Scientist: The target is a lipocalin-like domain-containing protein from Planctomycetia.

Target sequence: MKTFALAAISAACLLQSAARADDKIDLAGKYTLVAGKKNGADVDETAKKATYTATEDKFTIAGGDVKFVMKYRLDTAVTPATIDMEIVEGPDGTKGSKALGIVELKDGTLKLAYSVEKDKRAKDFEGKSGYFFELKKEKAK

Starting binder sequence: GLSPAERRLRARLIRQLAAILRAFMLDPDNFPLYSRVVRAVRRLRRDGPTPDAVAEVARIRADFRREMRRDRRAAAAR

Predicted starting complex, target first:
Amino acid sequence: MKTFALAAISAACLLQSAARADDKIDLAGKYTLVAGKKNGADVDETAKKATYTATEDKFTIAGGDVKFVMKYRLDTAVTPATIDMEIVEGPDGTKGSKALGIVELKDGTLKLAYSVEKDKRAKDFEGKSGYFFELKKEKAK
Amino acid sequence: GLSPAERRLRARLIRQLAAILRAFMLDPDNFPLYSRVVRAVRRLRRDGPTPDAVAEVARIRADFRREMRRDRRAAAAR
């Protein structure tokens, strides 16, 4: 019989091997949009007036009578950390839709970049395609 | 209630409006358009496809196509 070499590693669970400060990214809080990009153009006052709120497992963008509630999952084993969002509450036809991106939380400033295109992830904080928001965490009262 | 034809029209209009929301979902700059869509769906469900409700769907779809063209031009200009 011929000798067979087996590919030993089909998947590594890297999510549990990193012990870095960014493993403790806590997004929870309320945020104000300081600046943002949509497909290379600055967002306008409507986006700045929207509310941006995170809990331990939900991220909400709301304005007027529109509300998108997403469940989210972070992967902090990579840099920048990835965020996977899925709409769990929103206008008809949007539930179950995904937005994939990256985050960085530093000194109360959250950088969030995401794409709403199917199976695409935002990969930088430049906002030349997709969305990039710079969000300032509000002080707890 | 609604005739079979009216029920089919309502369902089609609601599907068209849902497609708009998915195309511009999570876009806070377009929340005013989303608000119009939300209200139009609510009106269609409550009252059926009255002439005014149908006309508003047509206006929303026209505004959506205009926004799609503007976004493509902005992306191309980069």

Colleague: The structures and binding effects here are computed predictions, so experiments might show something different.

Scientist: Should L21S in the binder be considered a gain-of-binding variant?

Colleague: Yes, it is predicted to gain binding over the start. Leucine rests against target P91, whereas serine only grazes P91, D92 and T94. Binder A18 also meets target D92, while binder R78 stops packing against target K128. A smaller, polar residue may fit better beside this target loop. L21S is carried forward.

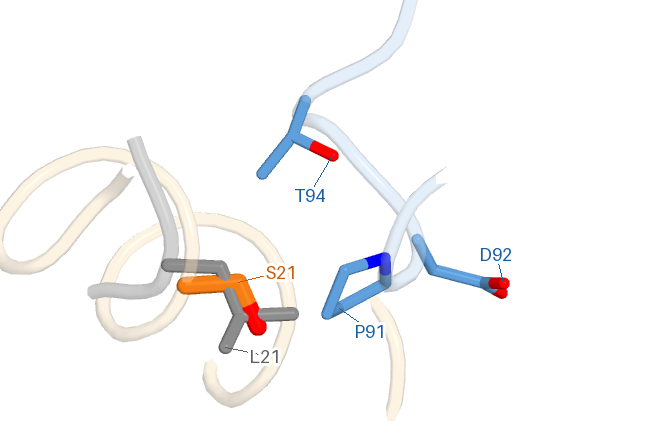
L21S beside target P91, D92 and T94, with the old side chain gray, the new one orange and target residues blue. Throughout, dashed lines are the polar contacts of just the one model drawn; some don't hold up in repeat predictions, and the text doesn't count them.

Scientist: Would A18V+R22T bind the target any differently from the best design so far?

Colleague: No, essentially no differently in the predictions. Binder position 18 still touches target D92, and position 22 still touches target G93, so that contact seems not to need a long, charged side chain. The pair is set aside.

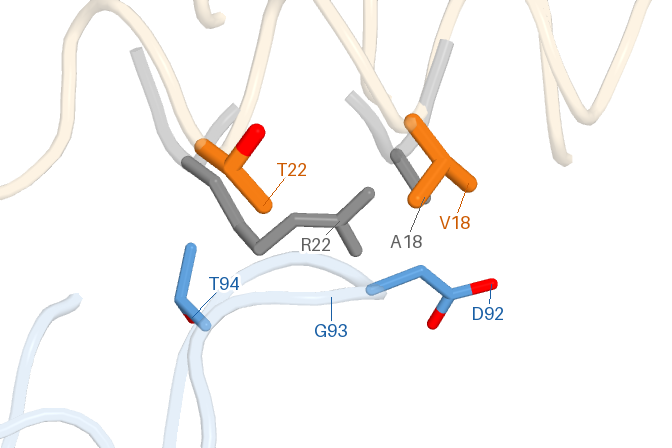
A18V+R22T with target D92, G93 and T94.

Scientist: True or false: relative to the best design so far, D29G+R78D would favor binding.

Colleague: False; predicted binding is unaffected, and neither is kept. Binder D29 contacts target V43 and hydrogen-bonds to the D44 backbone, while binder R78 bonds to the backbones of target N39 and K128. Their replacements only brush the surface. Those bonds may be worth little, or removing the negative charge near target D44 may offset their loss.

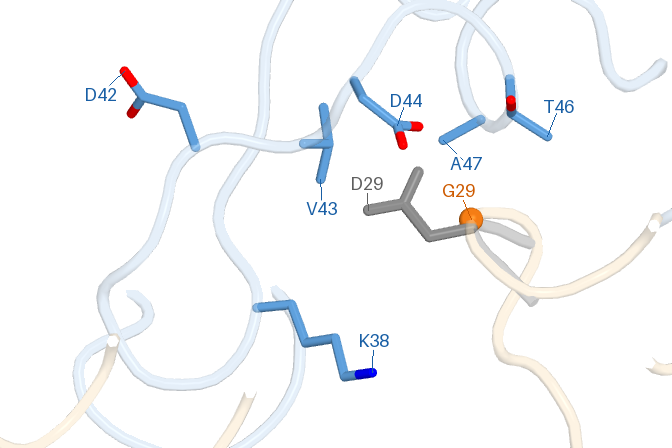
D29G near target V43, D44, T46 and A47.

Scientist: Should D27Q+F31M be considered a gain-of-binding variant?

Colleague: No, it is predicted to lose binding and is dropped. At binder position 27, a salt bridge to target K38 becomes a hydrogen bond, and the hydrogen bond to target Y131 disappears. Binder M31 covers much the same patch as the phenylalanine, including target I61, V66 and F68, but trades A50 for T46. Losing the charge, the aromatic ring or both could be responsible.

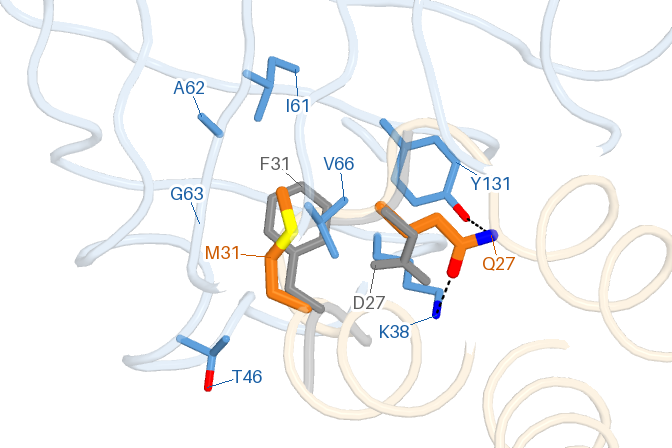
D27Q+F31M with target K38, I61, V66 and Y131.

Scientist: Would A74K+R78A change how the binder holds the target?

Colleague: Yes, it is predicted to bind more strongly, and both substitutions are carried forward. Binder A74 has no lasting contact, whereas lysine reaches target A41. At binder position 78, alanine gives up arginine's hydrogen bonds and lies against target G40 and A41. The binder's tail may sit better on this loop, though neither substitution can take the credit alone.

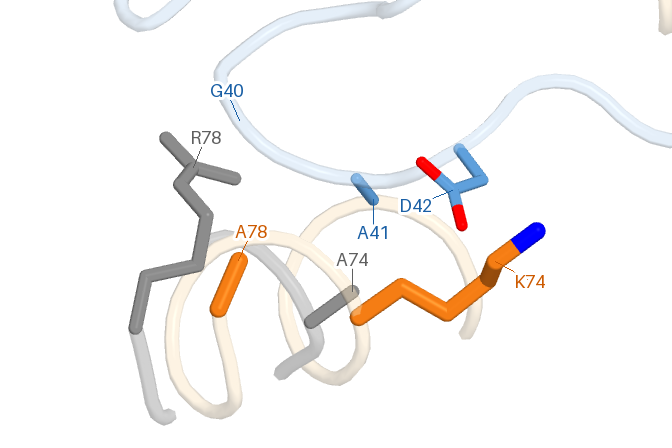
A74K+R78A by target G40, A41 and D42, with the old binder overlaid on the new pose.

Scientist: True or false: Y34L would favor binding over the best design so far.

Colleague: True, according to the predictions, so it is kept. Leucine retains tyrosine's contacts with target V66 and F68 and lets go of P91. Elsewhere, binder M25 shifts from target I87 to F68, binder P28 gains target Y52, and binder K74 slips off target A41. A more compact hydrophobic side chain may let the neighboring binder loop settle better.

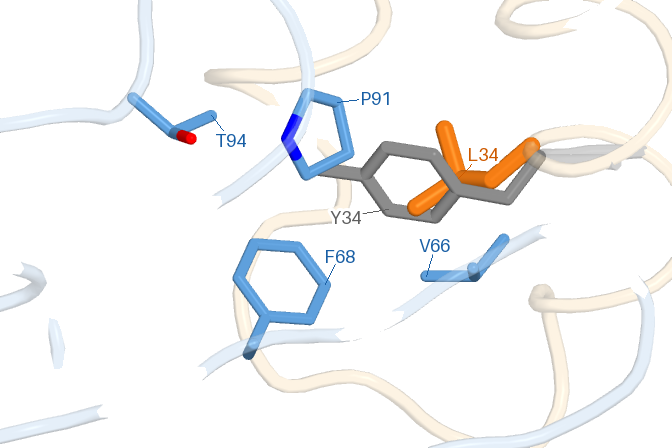
Y34L with target V66, F68 and P91.

Scientist: Should F31R count as a gain-of-binding variant?

Colleague: No, it loses predicted binding, so phenylalanine stays. The ring lies among target A50, I61, A62, G63, V66 and F68. Arginine hydrogen-bonds to the backbone of target T46 but loses A50, I61, A62 and F68. This nonpolar patch probably suits a hydrophobic ring better than a charged group that prefers water.

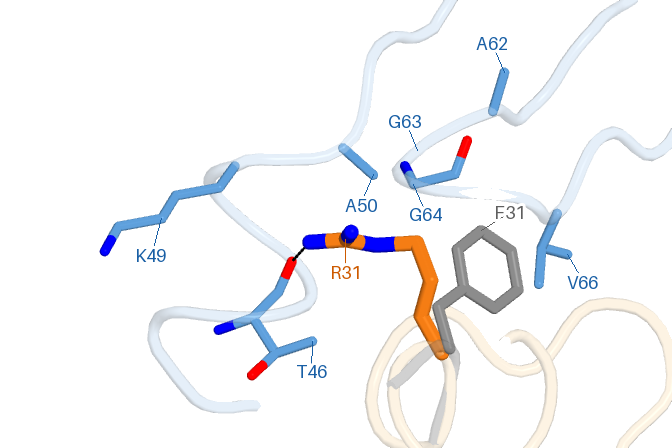
F31R among target T46, A50, G63 and V66.

Scientist: Would P32E bind any differently from the best design so far?

Colleague: No, modelled binding is essentially the same, and it is not adopted. Proline rests on target T46, which glutamate hardly reaches. That contact near the start of the binder's second helix appears to contribute little.

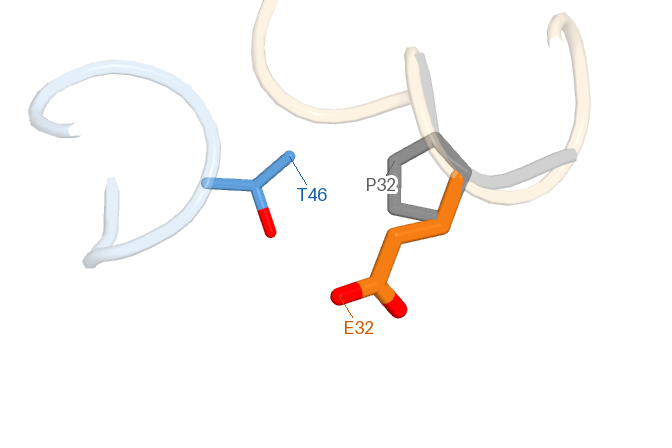
P32E beside target T46.

Scientist: True or false: D29M would favor binding to the target.

Colleague: False; binding is expected to be unaffected, so aspartate stays. Methionine gives up hydrogen bonds to the backbones of target D44 and A47 and lies along K38, V43 and D44. It also removes a like charge near target D44, so the gains and losses may cancel.

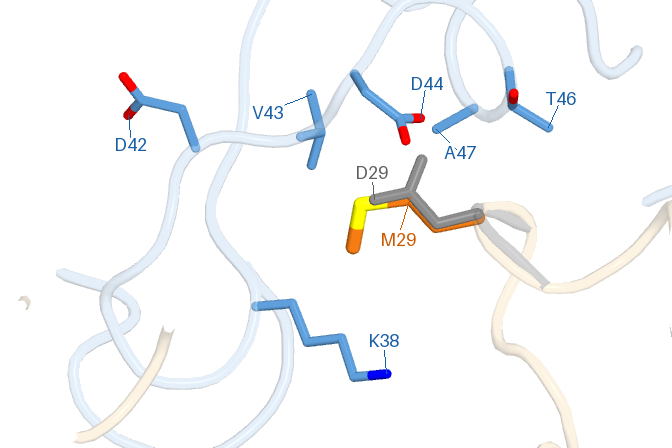
D29M with target K38, V43, D44 and A47.

Scientist: Should A78M be considered a gain-of-binding variant?

Colleague: No, it is predicted to be neutral and is left out. The binder's terminal residue touches target G40 and A41 either way, so the longer side chain finds no new partner.

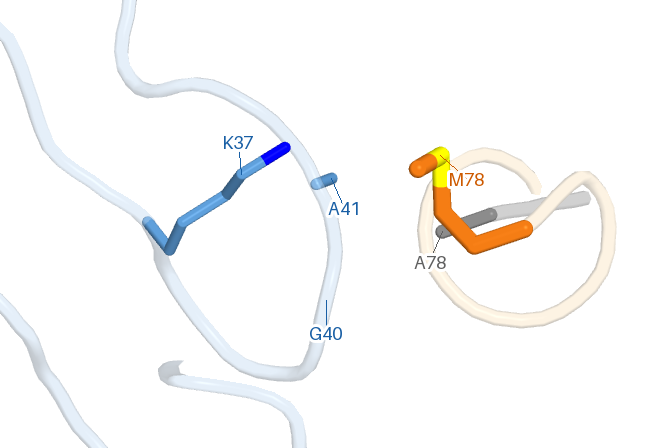
A78M near target K37, G40 and A41.

Scientist: Would P32V leave the binder binding any differently?

Colleague: No, essentially no differently as modelled, and proline remains. Like glutamate, valine makes only glancing contact with target T46. Both a charged and a nonpolar replacement are tolerated, which suggests a permissive position.

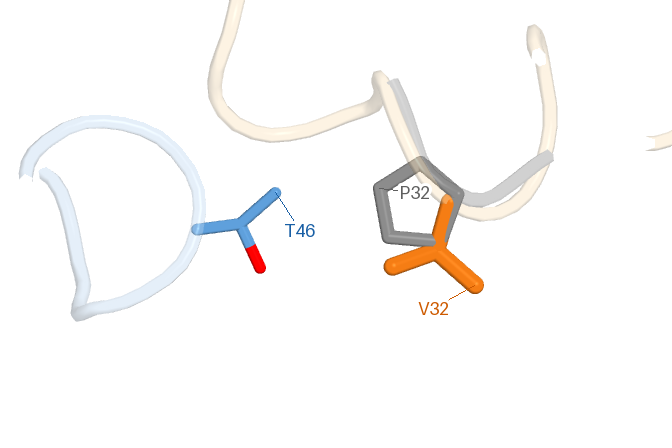
P32V beside target T46.

Scientist: True or false: relative to the best design so far, M25K+R36Q would favor binding.

Colleague: False; computed binding is unaffected, and the pair is dropped. In the binder's loop, lysine keeps methionine's contacts with target F68, S97 and V116, plausibly through its hydrocarbon stem. Binder position 36 has no persistent target contact as either arginine or glutamine.

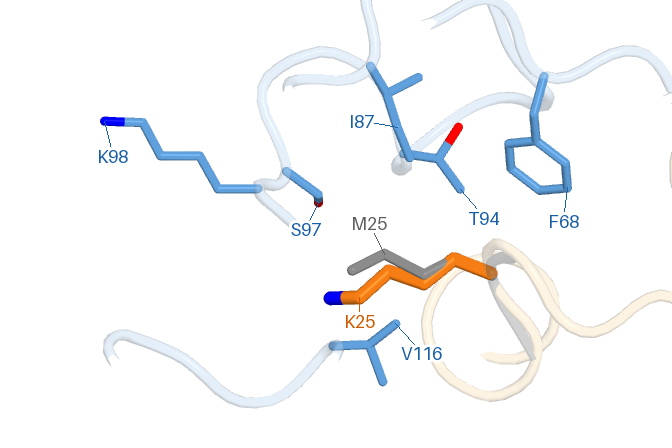
M25K with target F68, S97 and V116.

Scientist: Is A18S+A75Q a gain-of-binding variant?

Colleague: No, the prediction is neutral, so neither is kept. Both binder alanines only skim the target. Binder S18 adds a hydrogen bond to the backbone of target D92, and binder Q75 meets target N39. Such polar contacts may only repay the cost of displacing water.

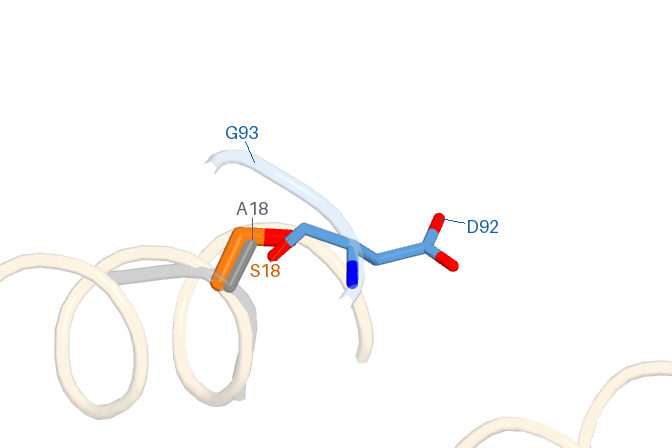
A18S next to target D92 and G93.

Scientist: Would L26M bind any differently from the best design so far?

Colleague: No, predicted binding is about the same, and leucine stays. Both residues nestle against target F68, M70, I87 and Y114, with a hydrogen bond from the binder's backbone to Y114. Methionine adds target M85 and A99 but loses V116, apparently an even exchange within this hydrophobic pocket.

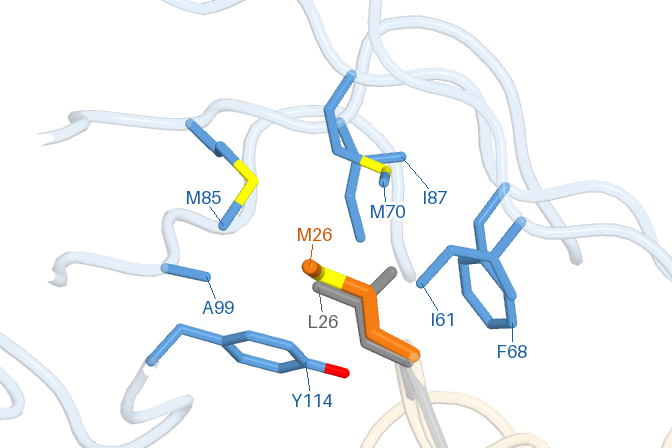
L26M among target F68, M70, M85, I87, A99 and Y114.

Scientist: True or false: M25I+S35T would favor binding.

Colleague: False; it leaves modelled binding unaffected and is set aside. Binder I25 keeps target V116 while exchanging F68 and S97 for I87 and T94. Binder T35, which has a hydroxyl like serine, preserves the hydrogen bond to the backbone of target D65.

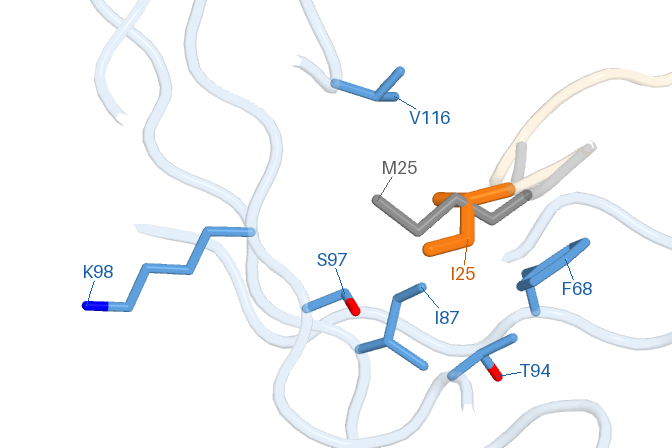
M25I with target F68, I87, T94, S97 and V116.

Scientist: Should K74L be considered a gain-of-binding variant?

Colleague: No, it is computed to be neutral, so lysine remains. In the best design so far, binder K74 only brushes target A41 and D44, and leucine just grazes A41. The positive charge seems dispensable in this setting.

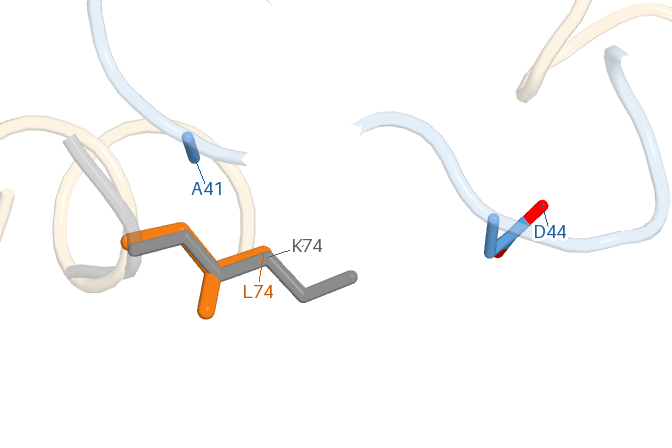
K74L near target A41 and D44.

Scientist: Would M25V make any difference to binding?

Colleague: No, essentially none is predicted, and it is not adopted. Valine holds on to target F68 and V116 and swaps S97 for T94. Binder position 25 appears to accept several shapes, all of which reach target V116.

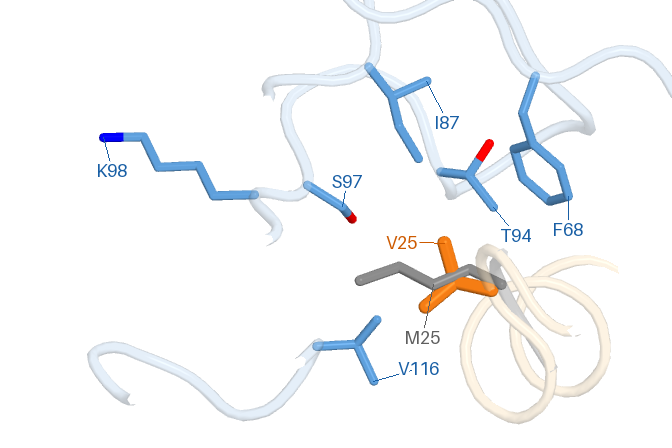
M25V with target F68, T94, S97 and V116.

Scientist: True or false: relative to the best design so far, S21N+D29M would favor binding.

Colleague: False; predicted binding is unaffected, and the pair is not kept. Where binder S21 makes only light contact, asparagine meets target P91 and hydrogen-bonds to the D92 backbone. Binder M29 again trades hydrogen bonds for packing along target K38, V43 and D44. Since D29M alone is neutral, asparagine probably serves about as well as serine.

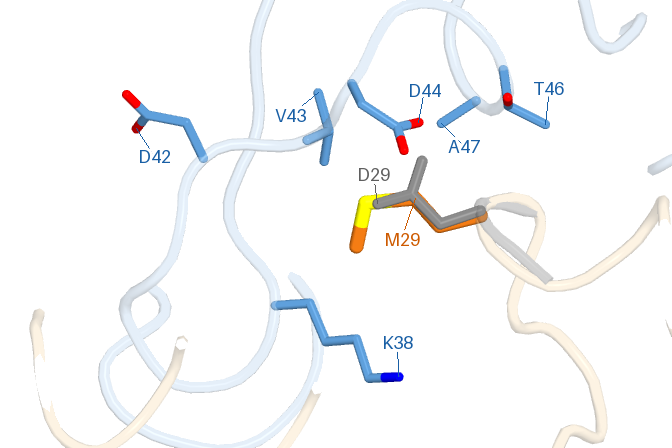
D29M beside target K38, V43, D44 and A47.

Scientist: Which design is best overall?

Colleague: The one carrying L21S+Y34L+A74K+R78A. It is predicted to bind far better than the start, and its interface is modelled with confidence.

Its sequence is: GLSPAERRLRARLIRQLAAISRAFMLDPDNFPLLSRVVRAVRRLRRDGPTPDAVAEVARIRADFRREMRRDRRKAAAA

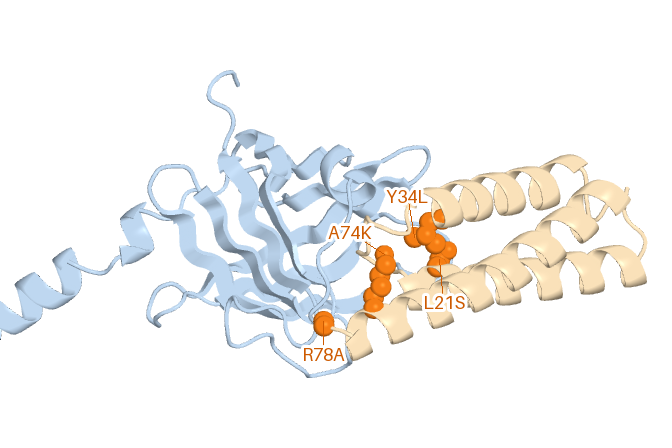
The whole final complex, with the target pale blue, the binder pale orange and side chains that differ from the start as orange spheres.

Scientist: What does this target want from a binder?

Colleague: The predictions favor a hydrophobic center around target F68. On the binder, that means phenylalanine at 31, leucine or methionine at 26, and leucine over tyrosine at 34. Binder P28 sits against target A47, Y52 and F133, though no variant tests it.

Charged contacts surround that center. Binder D27 and D71 pair with target K38, binder R39 and R42 with target D65, and binder R45 with target D92, but their individual worth is untested. The predictions also favor a small polar residue at binder position 21, and K74 with A78 over the starting tail. Binder positions 18, 25, 29 and 32 tolerate the replacements tried, and extra contacts at the edges need not help.

The changes to avoid, on these predictions, are arginine at binder position 31 and giving up the binder's D27 charge and F31 ring together.